# Reading the interface between a minibinder and a Veillonella DUF1934 protein

The starting design is a 91-residue minibinder with a short strand near its N terminus, followed by helices. It has no reliably predicted placement on its target, a DUF1934 domain-containing protein from Veillonella. All structures and binding effects here come from a prediction model, not from laboratory tests.

Target sequence: MEQIKRKDETLYIGSDWSRVYEIKGMDLKDATAICKFRDTNDTLLIEAECTIQDNRIYLTVKSALSLKIPRGVKQGKYDIFLIGNTYTYKIMMGSITFIPDVSMH

Starting binder sequence: QYELTEKPPKDYAAKPKSDGFAAQKRRQFKNMMKQLKRQLKNGPYRQALNLLEFFQEFFRDNRGEFSEEEAREMAESIEKAAESLERRAAQ

Substitutions are always in the binder, and each step is made on, and compared with, the best design so far.

## Step 1

The predicted effect of Thr5 to Glu and Lys17 to Ala is stronger binding. The binder now finds a defined position, with Glu5 pairing backbone to backbone with target Glu22 despite their like charges. Ala17 makes no lasting contact. These contacts don't reveal which substitution helps, and both are kept.

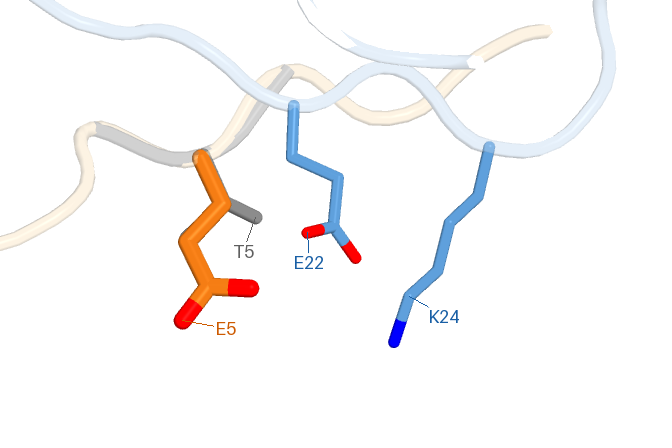
Thr5 to Glu near target Glu22 and Lys24, with the old side chain gray, the new one orange and target residues blue. In every panel, a dashed line is a polar contact in that particular model; the description keeps to bonds found in a majority of the models.

## Step 2

With Asn31 to Val and Lys34 to Arg, the modelled binder holds the target more firmly. On the second helix, Val31 trades backbone hydrogen bonds to target Asp30 and Ile83 for packing against Thr32 and Ile83, a plausible home for a small hydrophobic group. Arg34 hydrogen-bonds to target Asn85, which lysine only grazed. Both carry forward.

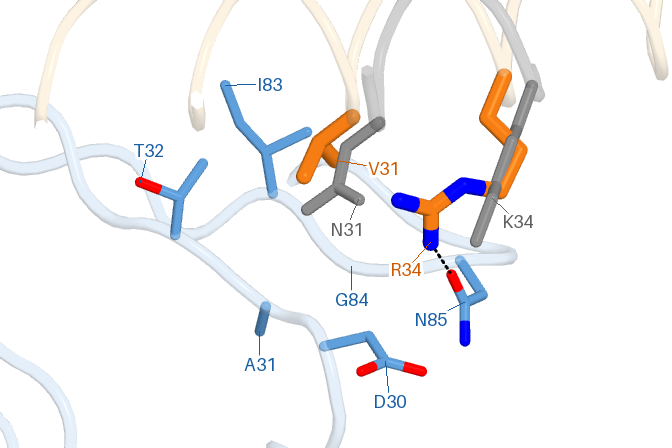
Asn31 to Val and Lys34 to Arg beside target Asp30, Thr32, Ile83 and Asn85.

## Step 3

Assuming the binder acquires Leu4 to Ile and Lys15 to Asn, the complex is expected to be less stable. Ile4 keeps leucine's partners on the target. Asn15, in a loop, hydrogen-bonds to target Thr60 but gives up a salt bridge to Glu49, which may be the cost. Neither is kept.

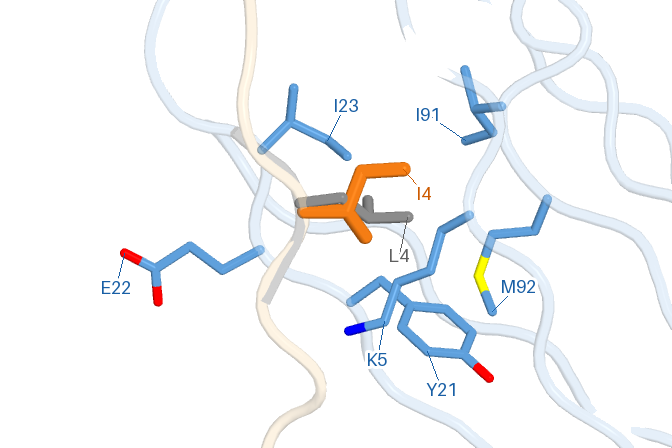
Leu4 to Ile among target Lys5, Tyr21, Ile23, Ile91 and Met92.

## Step 4

With Lys7 to Arg and Phe58 to Trp, predicted affinity rises. Arg7, just past the strand, preserves the backbone pairing with target Val20 and the salt bridge to Glu22. Trp58 only brushes the target, but its third-helix neighbours engage: binder Phe54 meets target Ile34 and Phe81, and binder Asp61 pairs with target Arg38. That helix may be better seated. Both substitutions stay.

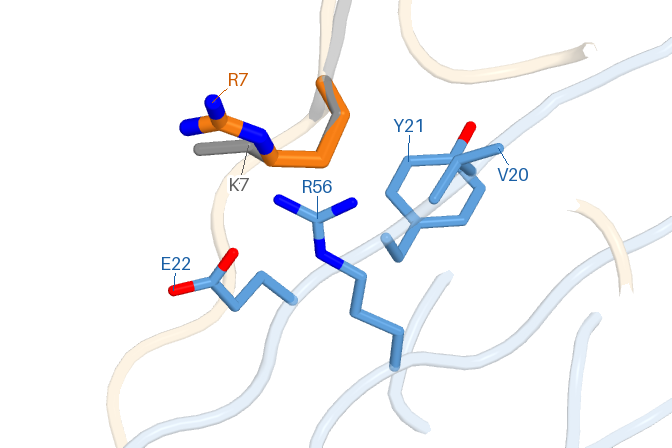
Lys7 to Arg beside target Val20, Glu22 and Arg56.

## Step 5

The computed effect of Leu4 to Gly and Gln35 to Ile is much weaker binding. The binder no longer has a dependable pose. Glycine removes the side chain lying against target Tyr21, Ile23 and Ile91, and probably loosens the strand. Isoleucine cannot reproduce Gln35's hydrogen bonds to target Gly84, Tyr87 and Thr88. Both are discarded.

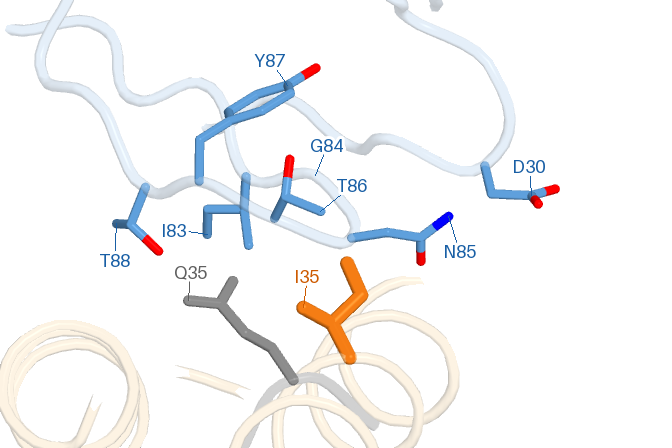
Gln35 to Ile by the target stretch from Ile83 to Thr88.

## Step 6

With Phe21 to Arg and Gln24 to Ile, the binder is predicted to hold less firmly. On the second helix, Phe21 covered target Glu47, Ala48, Glu49 and Leu65, whereas arginine scarcely reaches Glu47, despite the attractive charge. Ile24 loses glutamine's hydrogen bonds to the backbone of target Ala48 and Cys50. The pair is dropped.

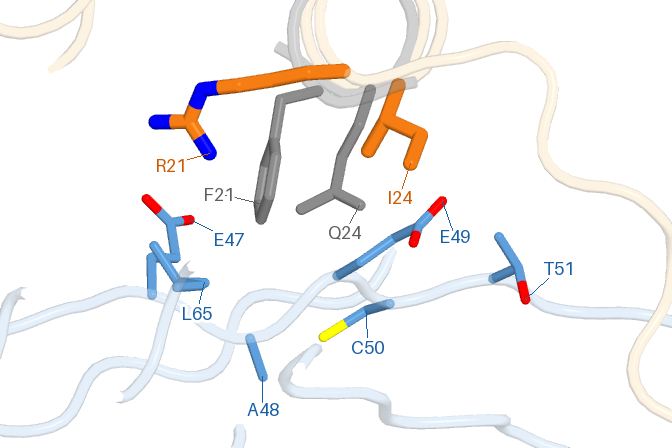
Phe21 to Arg and Gln24 to Ile facing target Glu47 through Thr51 and Leu65.

## Step 7

Given Arg27 to Lys and Met32 to Gln, the modelled complex is less stable. Lys27 gains contacts with target Asp30, Ala31 and Thr32. However, Met32 lay against target Ile34 and Ile83, and Gln32 retains only Ile83. A polar amide probably suits that greasy patch poorly. Neither stays.

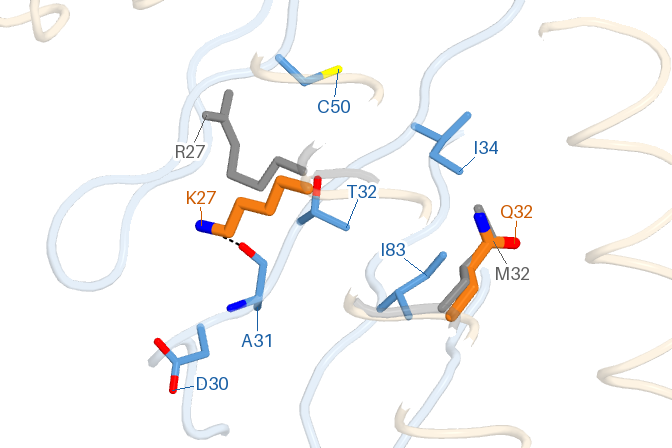
Arg27 to Lys and Met32 to Gln near target Asp30, Thr32, Ile34 and Ile83.

## Step 8

With Pro16 to Ser and Arg34 to Leu, predicted affinity falls sharply. Proline's ring rested on target Thr51, Gln53 and Tyr58 and presumably stiffened its loop, while serine makes no consistent contact. Leu34 cannot hydrogen-bond to target Asn85, and binder Phe54 and Asp61 lose contacts too. Both are rejected.

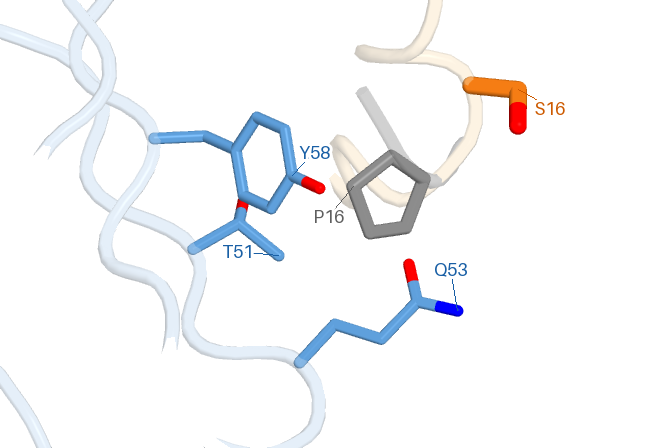
Pro16 to Ser opposite target Thr51, Gln53 and Tyr58.

## Step 9

The expected result of Leu4 to Tyr and Pro16 to Ile is far weaker binding. Tyr4 loses target Ile23 and Ile91, perhaps being too bulky for leucine's place. Ile16 touches only target Tyr58. The salt bridges from binder Arg7 and Asp11 also vanish, suggesting a wider shift. The design stays unchanged.

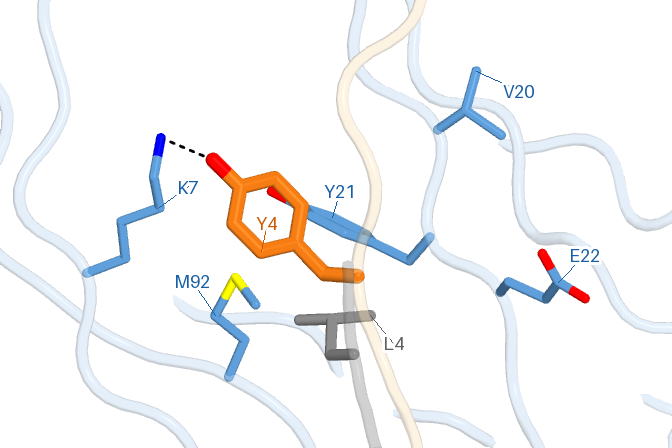
Leu4 to Tyr near target Lys7, Tyr21 and Met92, with the old binder overlaid on the new pose.

## Step 10

With Glu3 to Leu and Phe21 to His, the modelled binder grips less firmly. Leu3 maintains the strand's backbone pairing with target Lys24. His21 makes no stable contact, and binder Gln24 loses contacts as well, so the smaller, more polar ring is the likelier cause. Neither is retained.

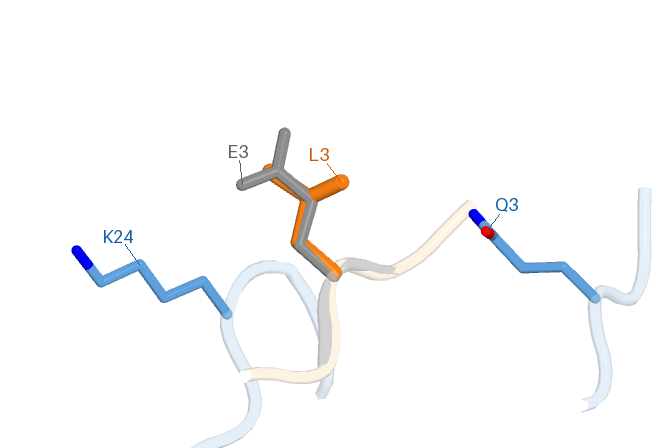
Glu3 to Leu next to target Gln3 and Lys24.

## Step 11

If the binder takes Asp11 to Lys and Tyr12 to Gly, the complex is predicted to be much less stable. Both first-helix positions lose touch with the target. Lysine puts a positive charge where aspartate paired with target Arg56. Glycine removes a ring that covered target Ser18, Arg19 and Val20 and hydrogen-bonded to Ser18's backbone. Both are discarded.

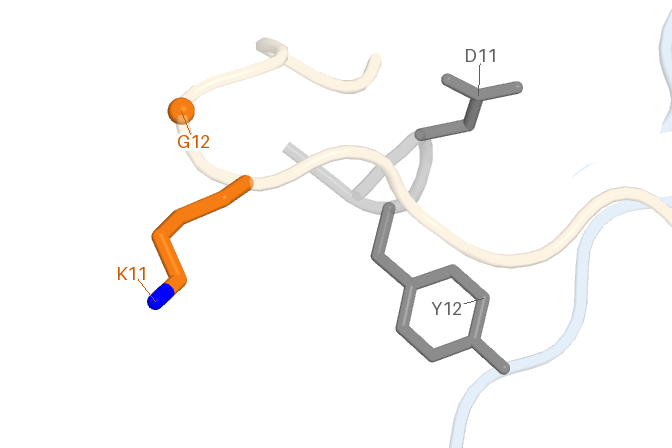
Asp11 to Lys and Tyr12 to Gly, with the old binder overlaid on the new pose and no target residue near enough to draw.

## Step 12

With Gln24 to Met and Gln35 to Leu, computed affinity rises. Both give up hydrogen bonds: Met24 still lies against target Glu49 and Cys50, and Leu35 now rests on target Thr86. Binder Lys15 also gains contact with target Thr60. Nonpolar packing, perhaps with better helix stability, seems to outweigh the lost bonds. Both carry forward.

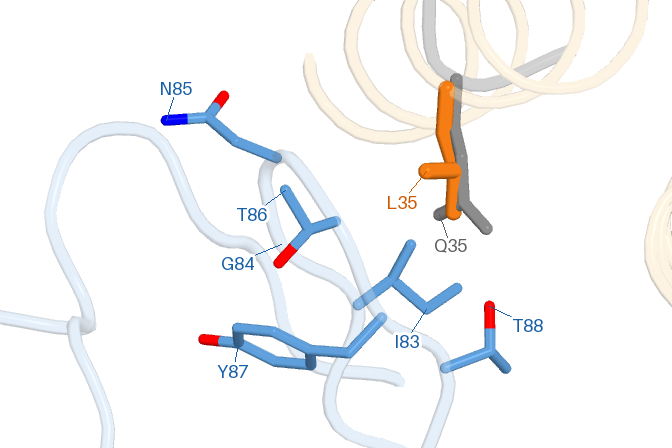
Gln35 to Leu beside target Gly84, Thr86, Tyr87 and Thr88.

## Step 13

The predicted effect of Glu5 to Arg and Gly20 to Ser is much weaker binding. Arg5 keeps the backbone pairing with target Glu22 and removes the like charge, which ought to help. Ser20 loses a faint contact with target Glu49, and binder Phe21 slips off target Leu65. The loop may need glycine's flexibility, but the contacts don't explain so large a drop. Neither is kept.

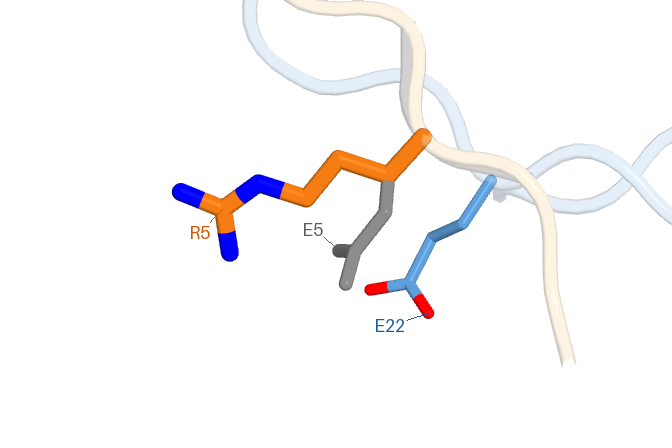
Glu5 to Arg alongside target Glu22.

## Step 14

With Gln1 to Asn and Leu4 to Ile, the modelled binder holds about as firmly. The terminal residue only skims the target either way, and Ile4 keeps the same partners. This points toward Lys15 to Asn as the problem in step 3, although the background has since changed. The best design so far stands.

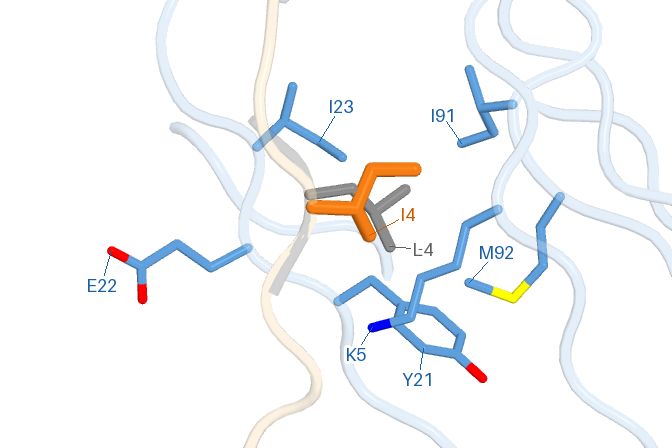
Leu4 to Ile against target Lys5, Tyr21, Ile23 and Ile91.

## Step 15

Assuming Gln1 to Asn and Leu40 to Ile, the complex is expected to be about as stable as before. Asn1 just grazes target Gly25, and position 40 on the second helix makes no regular target contact with either side chain. Neither is adopted.

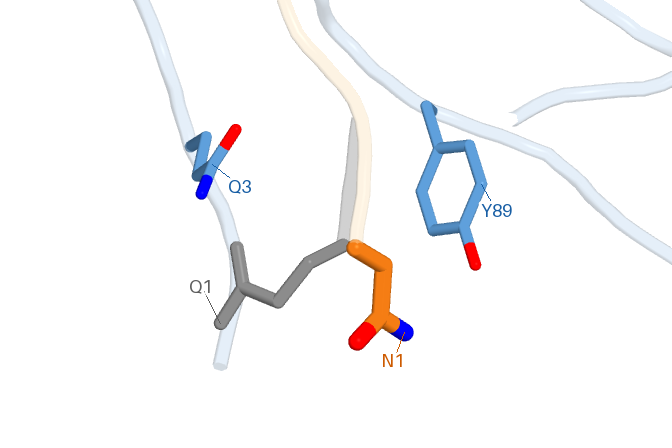
Gln1 to Asn near target Gln3 and Tyr89.

## Step 16

With Gln1 to Asn and Met24 to Ile, predicted affinity falls. Asn1 appeared harmless in the previous steps, which implicates Ile24. It touches target Glu49 but not Cys50, probably because it lacks the reach of methionine or glutamine. Met24 and Gln1 stay.

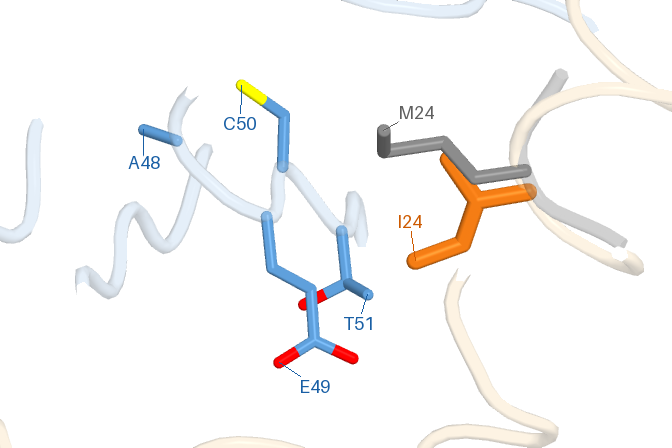
Met24 to Ile facing target Glu49 and Cys50.

## Step 17

The computed effect of Arg7 to Lys and Phe21 to Asn is weaker binding. Lys7 preserves the interactions with target Val20 and Glu22, while Asn21 leaves the patch around target Ala48 and Leu65 altogether. The lost ring is the more obvious explanation, though this also undoes part of step 4. Both are dropped.

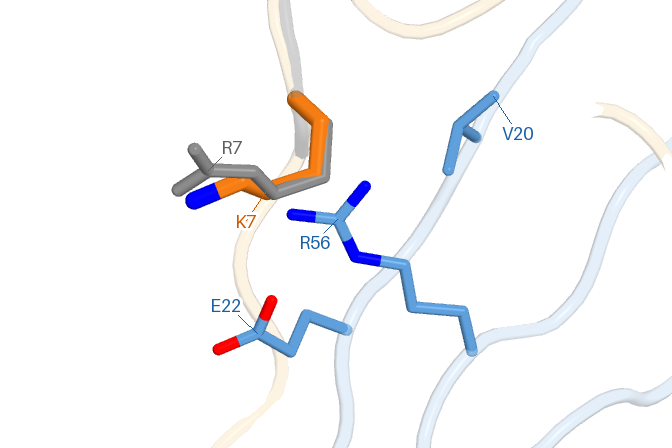
Arg7 to Lys beside target Val20, Glu22 and Arg56.

## Step 18

With Phe21 to Arg and Met24 to Ile, the binder is predicted to hold less firmly. Arg21 finds no lasting partner, and Ile24 again misses target Cys50. Since Ile24 probably hurts by itself, arginine's share is uncertain. Neither is kept.

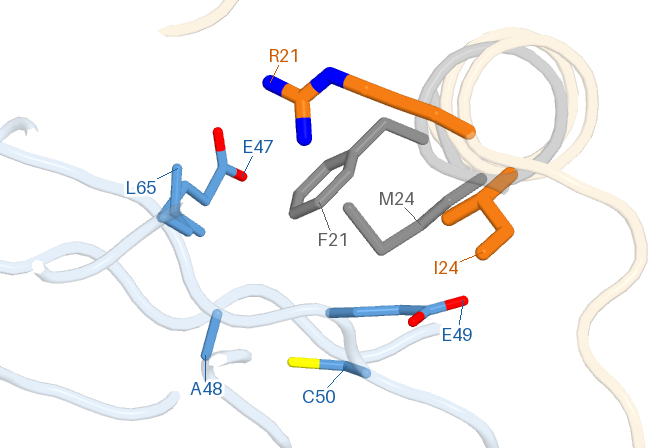
Phe21 to Arg and Met24 to Ile opposite target Glu47 through Cys50 and Leu65.

## Step 19

Given Tyr2 to His and Arg7 to Tyr, the modelled complex is far less stable. His2 abandons the hydrophobic patch of target Ile23, Met26, Tyr89 and Ile91. Tyr7 loses both the backbone pairing with target Val20 and the salt bridge to Glu22. The strand seems to lose its anchors at both ends, and both substitutions are rejected.

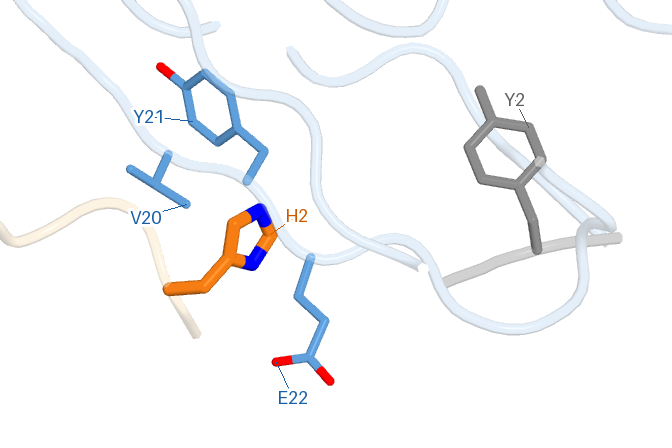
Tyr2 to His with target Val20, Tyr21 and Glu22, and the old binder overlaid on the new pose.

## What this target wants from a binder

The best design overall comes from step 12 and combines the substitutions of steps 1, 2, 4 and 12. Its interface is confidently modelled, and it is predicted to bind far better than the start.

Final binder sequence: QYELEERPPKDYAAKPASDGFAAMKRRQFKVMMRLLKRQLKNGPYRQALNLLEFFQEWFRDNRGEFSEEEAREMAESIEKAAESLERRAAQ

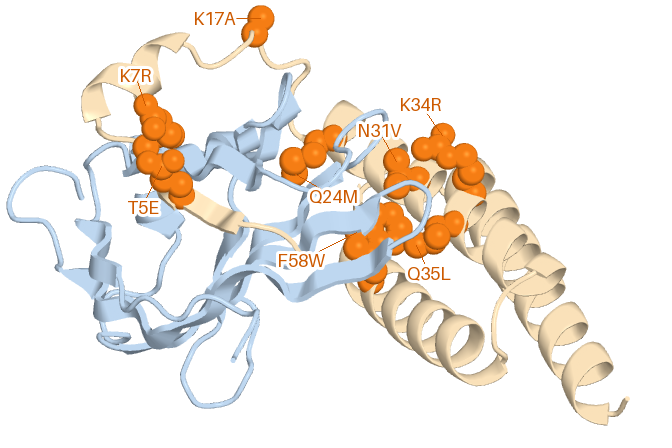
The final complex, with the target pale blue, the binder pale orange and side chains that differ from the start as orange spheres.

The predictions favor a binder strand paired along target Val20, Glu22 and Lys24, anchored by Tyr2 and a leucine or isoleucine at position 4. Beyond it, they favor a positive residue at 7 for target Glu22, Asp11 for target Arg56, the ring of Tyr12 over target Ser18 to Val20, and Lys15 and Pro16 against target Tyr58.

On the second helix, the favored side chains are mostly nonpolar: Phe21 over target Ala48 and Leu65, a long Met24 reaching target Cys50, Val31 and Met32 around target Ile83, and Leu35 on target Thr86. Arg34 adds hydrogen bonds. The third helix supplies Phe54 against target Ile34 and Phe81, and Asp61 for target Lys36 and Arg38.

Since substitutions came in pairs, individual preferences are inferences. With that caution, the predictions argue against glycine or tyrosine at binder position 4, polar replacements for Phe21 or Met32, isoleucine at 24, replacing Pro16, and stripping the ring from Tyr12. They also discourage changing Glu5 and Gly20 together, however appealing the charge swap looks.